The target is a substrate-binding periplasmic protein from Terasakiella.

Target sequence: MISVAVYRDFAPFSYRENGQAKGVDVEIAQIIADALGVRLDLFELSADENVDDDLRNAIWKGHFLDRKKADIMLHVPYDNELARRNDLVVLLAPYYREDMVVARDIKKLGRDATLGHFRYEKIAVELDSLADIYLSAAFGGSIRNNVLHFPTIQEAADQAIAQKAFGLMGPRSMVEAALGEHMAQYDIGKIPTPGLSRESWLLGVAVKSDYRQLGYAVGDIIAAMVLDGRMKTLFEKYGLTYTPPPASFYN

Starting minibinder sequence: SLSSFISYVLSSGLSFSEFLFELQRYLRVKRKKKREDGDDGDDDEERQILYALLLYYSRNFGDR

Modelled complex:
Amino acid sequence: MISVAVYRDFAPFSYRENGQAKGVDVEIAQIIADALGVRLDLFELSADENVDDDLRNAIWKGHFLDRKKADIMLHVPYDNELARRNDLVVLLAPYYREDMVVARDIKKLGRDATLGHFRYEKIAVELDSLADIYLSAAFGGSIRNNVLHFPTIQEAADQAIAQKAFGLMGPRSMVEAALGEHMAQYDIGKIPTPGLSRESWLLGVAVKSDYRQLGYAVGDIIAAMVLDGRMKTLFEKYGLTYTPPPASFYN
Amino acid sequence: SLSSFISYVLSSGLSFSEFLFELQRYLRVKRKKKREDGDDGDDDEERQILYALLLYYSRNFGDR
């Protein structure tokens, strides 16, 4: 049996629907267990104050209330500084690049609108999201009056679908999941965000640092899924565009 | 809390990509807490502080 930590309430990656665990990360966990020839024990983690606390609660200390530990954690930032601070884990096997994107209504805006266009048209965001923070103050605050805030990304998407807004900004996975069957109405992609050097991050796997053989096995399994198209197929099953990490991770 | 988050990120030496992930986690936890408490308030002051922090990280750690 292998215990794999995933985030609770984190659609489309790890969530429950009618009592059943679903999502991209849940299916990756099952594929890992199957490839290792063991049963999956799914460990659903609530996010704490920071990723360091999440790793501590999941991997090496166990959560105070649950007292459970996982062998593997998914959806962990693949980042050298995080690895340096957390020497009891190894970060490996990046499998997804998350991007901050804007969905732009093609009929209203065409395919060439920049963020500056929203000085003149409404753009929807999830309240208190990265997009909300950025747009509310960007361009000297000139967009602020056109930023419409909603309690959930789905509610923001519903306003775009109802043509009450002509843009929707957020993480690609969240924007695509929320738009669903309406994605074809939008041009969805990264666009320039003045003042930000980067708007993407890599997601991968954490294992205990002394579980080196497990780390190598997980690395091989993830690489095979990326290279043979199973990862792309899995993301598309959940209505998502698969944006892989740089190809150099799979040599 | 906001002050705890600021203290953590300023003391931890995060890369910009890690900071973006941490900020979004912090915000997700905050939104969940607001829903559970029935709070529909708008915290514009916090957004302004977080925007300043975002630009600070982009300027100082954006090439890492």
């Amino acid at each position: 049996m292998i215990s794999v930590a995933v985030y609770r309430d984190f659609a489309p990656f790890s969530y429950r629907e009618n009592g059943q665990a679903k999502g991209v990360d849940v299916e990756i966990a099952q594929i890992i267990a199957d490839a290792l020839g063991v049963r999956l024990d799914l460990f659903e983690l609530s996010a704490d104050e920071n990723v360091d606390d999440d790793l501590r609660n999941a991997i090496w200390k166990g959560h105070f209330l649950d007292r459970k530990k996982a062998d593997i954690m998914l959806h962990v930032p693949y980042d050298n500084e995080l690895a340096r601070r957390n020497d009891l884990v190894v970060l490996l096997a990046p499998y997804y690049r998350e991007d901050m994107v804007v969905a732009r209504d093609i009929k209203k805006l065409g395919r060439d609108a920049t963020l500056g266009h929203f000085r003149y048209e409404k753009i929807a965001v999830e309240l208190d999201s990265l997009a909300d923070i950025y747009l509310s103050a960007a361009f000297g605050g000139s967009i602020r009056n056109n930023v419409l805030h909603f309690p959930t990304i789905q509610e923001a998407a519903d306003q775009a679908i109802a043509q009450k807004a002509f843009g929707l900004m957020g993480p690609r996975s969240m924007v695509e999941a929320a738009l669903g069957e309406h994605m074809a109405q939008y041009d969805i992609g990264k666009i320039p965000t003045p003042g930000l050097s980067r708007e993407s991050w890599l997601l991968g796997v954490a294992v205990k640092s002394d579980y080196r053989q497990l780390g190598y096995a997980v690395g091989d399994i993830i690489a095979a899924m990326v290279l043979d198209g199973r990862m792309k197929t899995l993301f598309e099953k959940y209505g998502l565009t698969y944006t892989p990490p740089p190809a150099s991770f799979y040599n | 809390s906001l002050s705890s988050f600021i203290s953590y990120v300023l003391s931890s030496g995060l890369s910009f990509s890690e900071f973006l992930f941490e900020l979004q986690r912090y915000l997700r936890v905050k939104r969940k807490k607001k829903r559970e408490d029935g709070d529909d308030g708008d915290d514009d002051e916090e957004r302004q502080i977080l925007y300043a922090l975002l630009l600070y990280y982009s300027r100082n750690f954006g090439d890492r």

All structures and binding effects described here were computed, and it would take experiments to confirm them.

The first candidate, Arg25Ala + Arg31His, came out behind the starting binder in the prediction. The binder's Arg25 had formed a salt bridge with target Asp54 and hydrogen bonds to the target backbone at Asp48 and Glu49, a loop that alanine only grazed. His31 found a hydrogen bond to the backbone of target Pro151 but gave up arginine's salt bridge with target Glu126. Removing positive charge from these acidic patches probably hurt, and the starting binder remained the parent sequence.

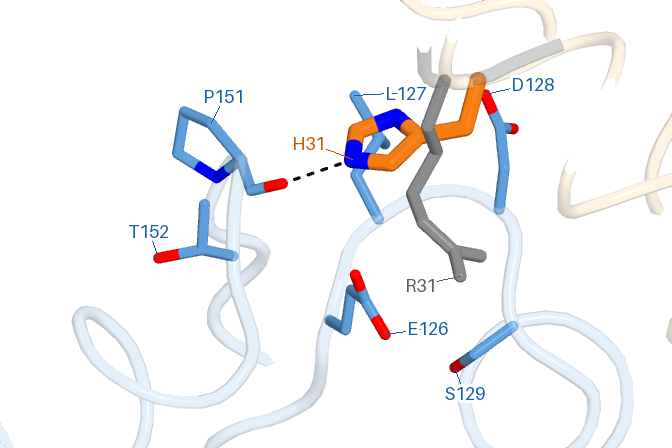
Arg31His near target Glu126, Asp128 and Pro151, with the old side chain in gray, the new one in orange and target residues in blue. These views use one predicted model apiece and draw its polar contacts as dashes; a bond that most other predictions lack is treated as absent in the text.

Glu22Tyr + Leu54Ile was expected to reduce affinity sharply. Glu22, on the binder's second helix, had hydrogen-bonded to the backbone of target Val51, while Leu54, on the third, nestled against target Leu130, Tyr134 and Leu196. The candidate could not be placed reliably on the target, so its contacts were unknown. A bulky ring or an altered branching pattern could each have spoiled the fit.

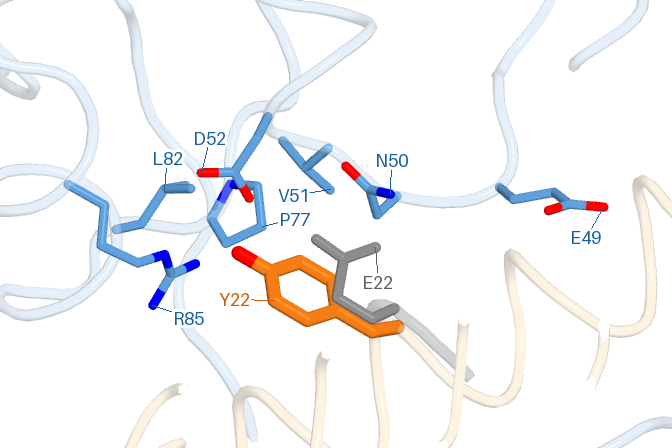
Glu22Tyr beside target Asn50, Val51 and Asp52.

With Arg28Lys + Ser58Thr, the modelled interaction got weaker. The binder's Arg28 had rested against target Phe10, and its Ser58 had hydrogen-bonded to a target loop at Gly195 and Ser197. Both swaps look conservative, but lysine lacks the flat end that lets arginine lie against a ring, and threonine adds bulk near the backbone. No dependable structure emerged to show which mattered.

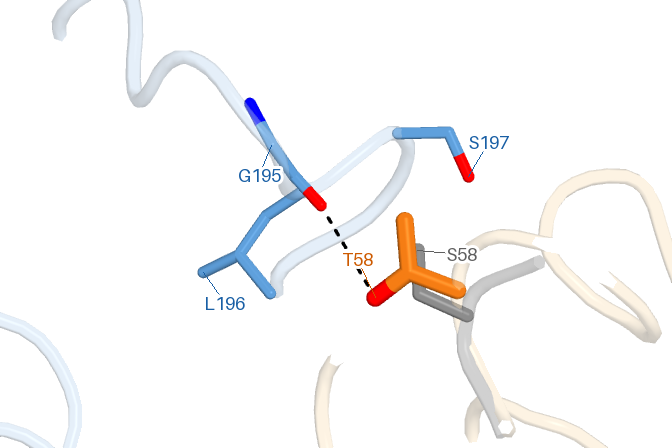
Ser58Thr next to target Gly195, Leu196 and Ser197.

Ser15Lys + Arg31Tyr was far less likely to bind, by the model. Ser15, in the loop before the binder's second helix, had hydrogen-bonded to target Asp79, and Arg31 had engaged target Glu126 and the backbone of Asp128. Tyrosine cannot supply arginine's charge, which may have been part of the trouble, although the binding arrangement was too uncertain to interpret.

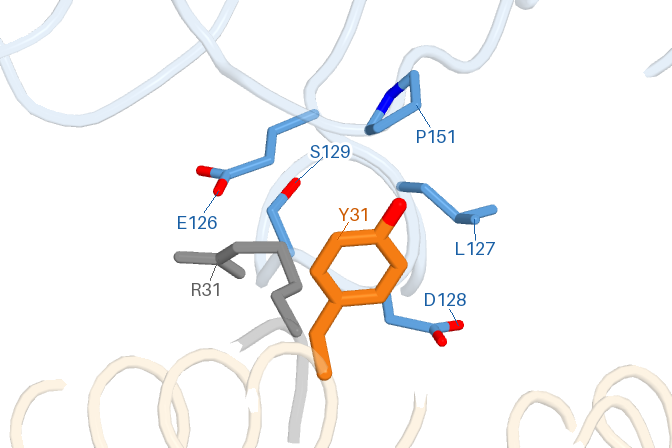
Arg31Tyr with target Glu126, Leu127 and Asp128.

The next candidate, Tyr8Asn + Leu27Trp, was expected to be a much weaker binder. From the binder's first helix, Tyr8 had hydrogen-bonded to target Asp52 and Arg85, while Leu27 on the second sat against target Asp128, Ser129 and Ile133. Asparagine may have been too short or tryptophan too large, but without a trustworthy complex both ideas remained guesses.

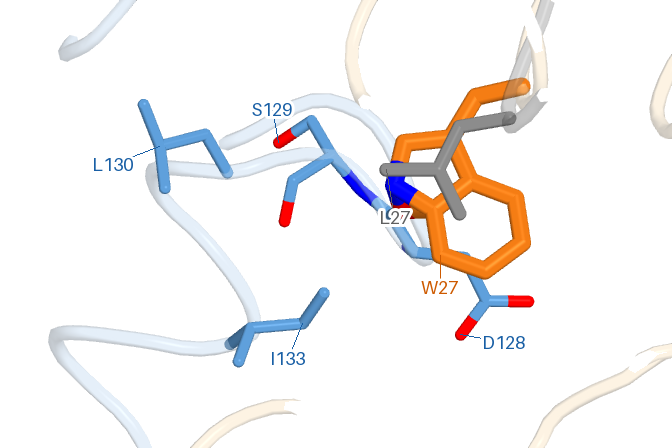
Leu27Trp among target Asp128, Ser129, Leu130 and Ile133.

Val29Arg + Leu55Ile came out ahead in the prediction. Val29, on the binder's second helix, had hardly reached the target, whereas arginine hydrogen-bonded to the backbone of target Asp48 and formed a salt bridge with Glu49. Binder Ile55 touched target Gly195 as leucine had, and binder Lys32 lost its salt bridge with target Asp9. A long, positive side chain plausibly suited the acidic loop, but the gain could have come from either swap. Both entered the parent sequence.

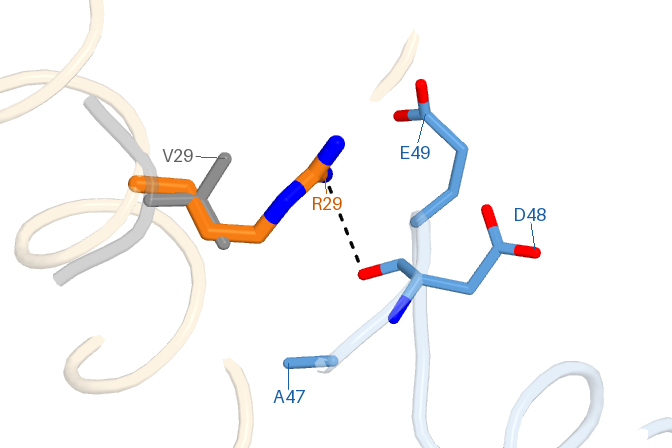
Val29Arg alongside target Ala47, Asp48 and Glu49.

The modelled interaction got much weaker with Leu20Ile + Ser58Ile. At binder position 20, isoleucine still met target Leu130 and Trp201 but lost Glu199. At position 58, it touched target Gly195 without serine's hydrogen bonds to that loop, having no hydroxyl to offer. That loss was a plausible cause, though isoleucine's branching close to the backbone can also sit awkwardly in a helix.

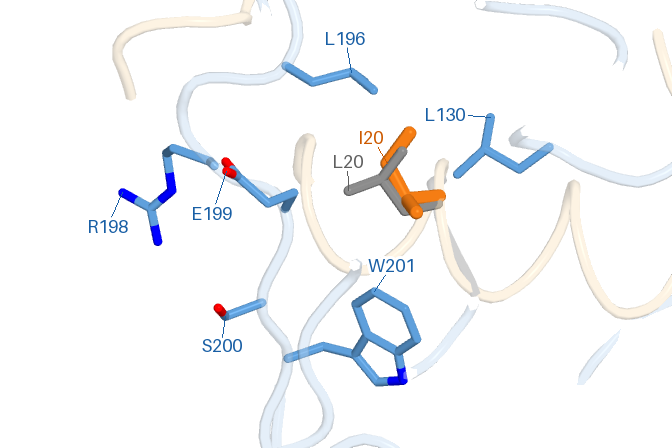
Leu20Ile near target Leu130, Glu199 and Trp201.

Ser17Glu + Arg47Lys was expected to enhance affinity. The binder's Ser17 had leaned on target Trp201, and glutamate instead formed a salt bridge with target Arg198, despite lying near the negative Asp79. On the third helix, Lys47 kept arginine's salt bridge with target Asp132, dropped the one with Asp128 and added a hydrogen bond to His149. The new pairings may have outweighed the losses, which included binder Arg29's hydrogen bond and salt bridge. The swaps were carried forward together.

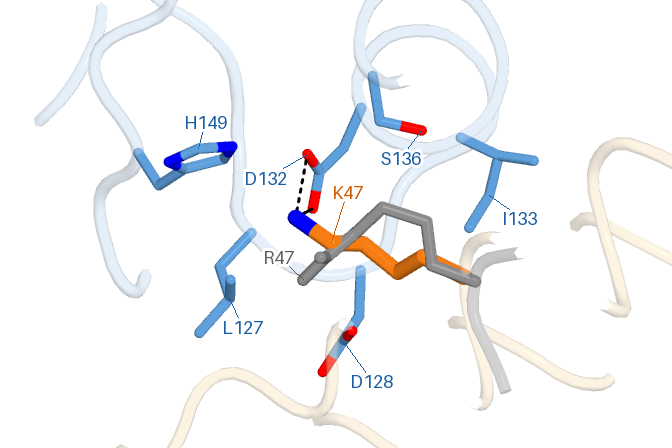
Arg47Lys with target Asp128, Asp132, Ile133 and His149.

Asp44Glu + Ser58Asn fell far behind the updated parent sequence in the prediction. The contacts did not explain why. Binder Glu44 made a salt bridge with target Arg144, which aspartate had only brushed, and binder Asn58 retained serine's hydrogen bonds to target Gly195 and Ser197.

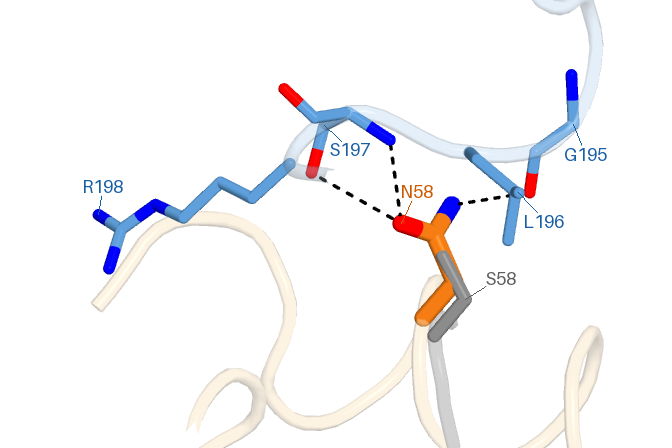
Ser58Asn beside the target stretch from Gly195 to Arg198.

The single swap Lys30Val left the expected affinity essentially unchanged. Valine, on the binder's second helix, stayed in contact with target Asp128 but could not reproduce lysine's salt bridge. That bridge apparently contributed little on balance, a reminder that charge pairs differ in value. The parent sequence kept Lys30.

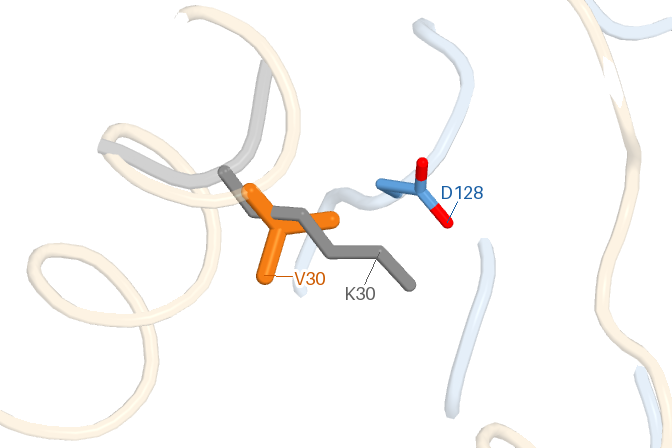
Lys30Val next to target Asp128.

By the model, Glu17Trp + Glu18Asp made binding much less likely. The binder's Glu17 had paired with target Arg198, and its Glu18 with target Arg85. Tryptophan replaced a charge with a large ring, while aspartate kept a negative charge, on a shorter arm, at a position near target Asp52 and Asp79. Either could have been costly, but the candidate's position on the target was unresolved.

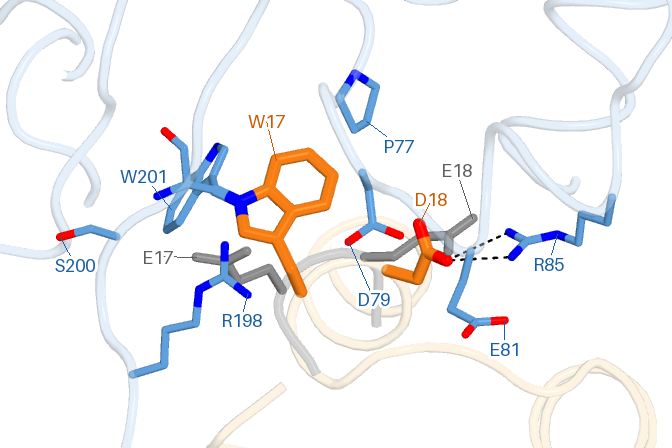
Glu17Trp + Glu18Asp near target Asp79, Arg85, Arg198 and Trp201.

Gln24Asp was expected to be a stronger binder. In the middle of the binder's second helix, aspartate touched target Leu130 and Trp201 just as glutamine had, so its own contacts gave no clear reason. Nearby, target Leu130 traded contact with binder Leu20 and Leu54 for Leu23 and Leu27. Perhaps the shorter side chain let the helix settle differently. Asp24 joined the parent sequence.

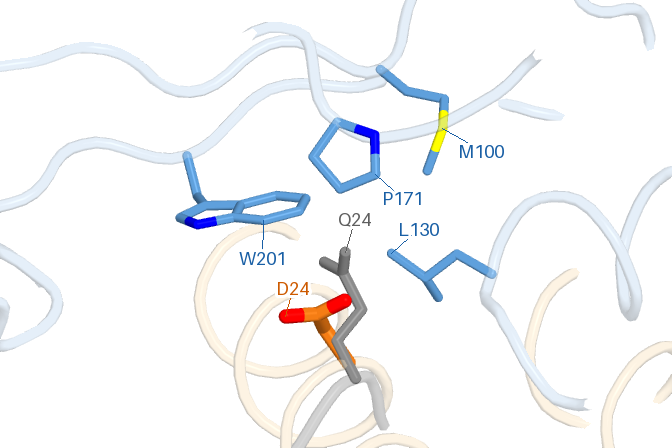
Gln24Asp with target Leu130, Pro171 and Trp201.

With Glu18Ala + Asp42Val, the modelled interaction got stronger. Binder Ala18 gave up glutamate's salt bridge with target Arg85 and its hydrogen bond to Leu82, but it touched target Asp79 without a repelling charge. In the loop before the binder's third helix, Asp42 had contacted target Leu127, whereas Val42 lay against target Asp128 and hydrogen-bonded to it through its own backbone. Both swaps removed negative charge near target acids, a plausible shared benefit, and both were kept.

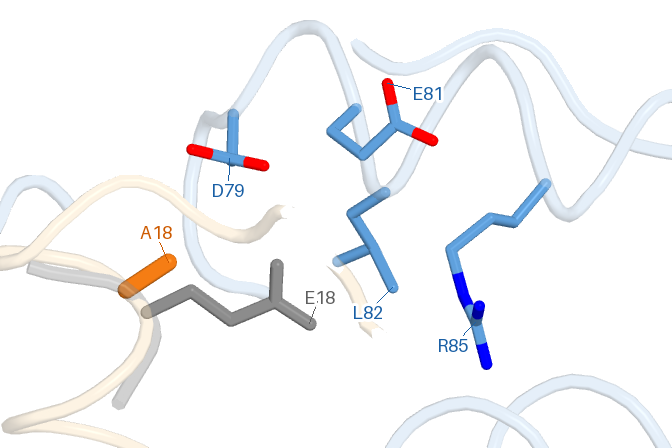
Glu18Ala beside target Asp79, Leu82 and Arg85.

Glu22Arg + Tyr51Phe was expected to reduce affinity greatly. Binder Phe51 preserved tyrosine's contacts with target Ile133, Tyr134, Ala137 and Ala138. Binder Arg22, however, lost glutamate's hydrogen bond to target Val51 and bonded to the backbone of Glu49, while binder Arg25 lost its hydrogen bonds to that loop. The arginines may have competed for the same spot, although a cost from removing tyrosine's hydroxyl could not be excluded.

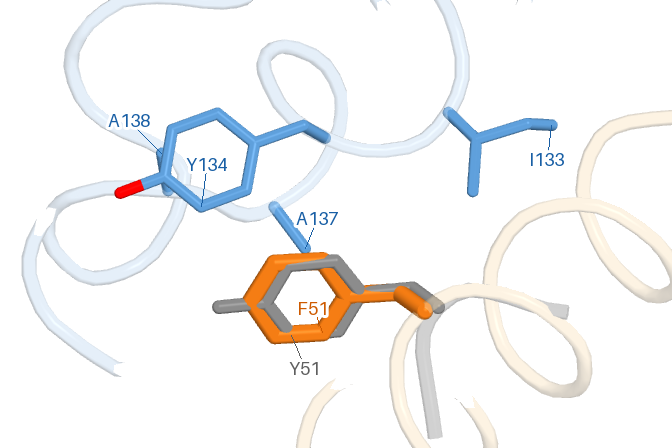
Tyr51Phe against target Ile133, Tyr134, Ala137 and Ala138.

The prediction put Arg28Tyr + Arg31Leu far behind the parent sequence. Binder Tyr28 still met target Phe10 and also reached Glu126, but Leu31 made no lasting contact, forfeiting the salt bridge with target Glu126 and the hydrogen bond to Asp128. Histidine, tyrosine and leucine at binder position 31 had all appeared in losing candidates. This suggested that arginine mattered there, though each had come with another swap.

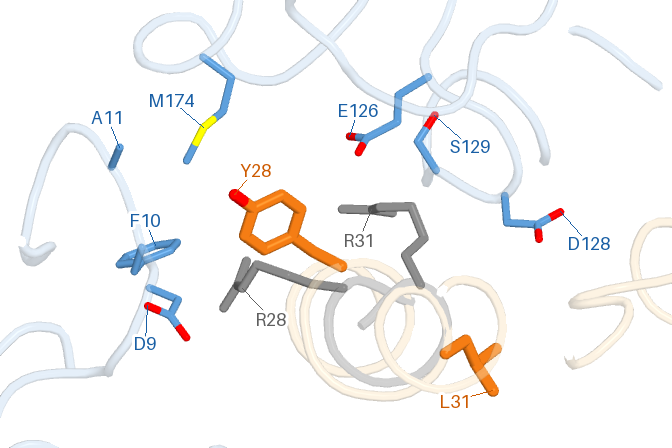
Arg28Tyr + Arg31Leu near target Phe10, Glu126 and Asp128.

Arg29Ala + Asp44Glu came out about level in the prediction and was not adopted. Binder Ala29 lost arginine's hydrogen bonds and salt bridges along target Ala47 to Glu49, and binder Glu44 only skimmed target Arg144, with which aspartate had by now formed a salt bridge. Unless the swaps offset each other, Arg29 mattered less than its contacts implied. The result also pointed to Ser58Asn as the likelier problem in the earlier pairing with Asp44Glu.

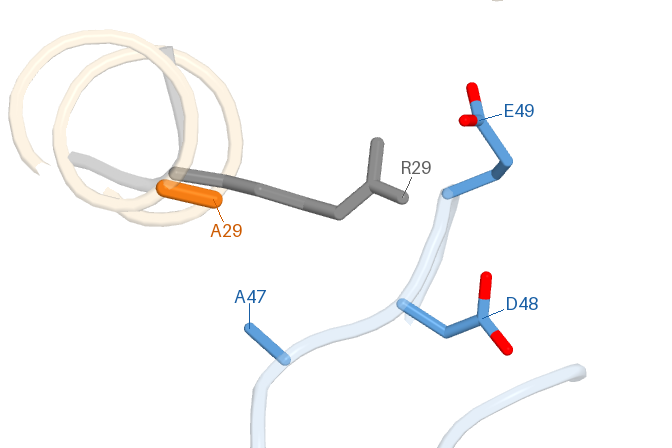
Arg29Ala alongside target Ala47, Asp48 and Glu49.

The best design overall carried Ser17Glu + Glu18Ala + Gln24Asp + Val29Arg + Asp42Val + Arg47Lys + Leu55Ile. It came out far ahead of the starting binder in the prediction, with a confidently modelled interface.

Final sequence: SLSSFISYVLSSGLSFEAFLFELDRYLRRKRKKKREDGDDGVDDEEKQILYALLIYYSRNFGDR

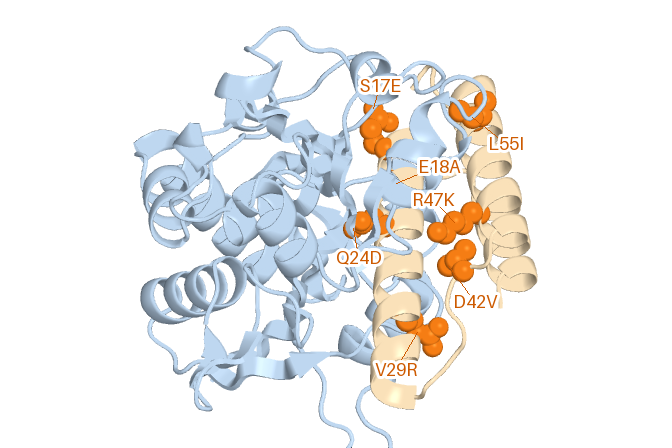
The whole final complex, with the target in pale blue, the binder in pale orange and side chains that differ from the start as orange spheres.

For this target, the predictions favored a hydrophobic center bordered by carefully placed polar groups. On the binder's second helix, Phe21 lay against target Val51, Pro77, Trp201 and Leu203. Binder Leu20, Leu23 and Leu27, with Leu50, Tyr51 and Leu54 on the third helix, covered the surface around target Leu130, Ile133, Tyr134 and Trp201. Around them, the preferred designs kept arginine at binder positions 25, 28 and 31, facing target Asp54, Phe10 and Glu126 respectively. They also kept Glu22 and the small Ser58 to hydrogen-bond with the target backbone.

Charge appeared to work best when matched to its immediate surroundings: an acid at binder position 17 facing target Arg198, lysine at 47 facing target Asp132, and neutral residues at 18 and 42 beside target Asp79 and Asp128. The salt bridges from binder positions 29 and 30 seemed dispensable. Only the gain from aspartate at binder position 24 was isolated by a single swap, so the other preferences were less certain. With that caution, the predictions argued against enlarging the binder's Ser58, replacing its Arg31, or introducing bulky side chains at its positions 17, 22 and 27.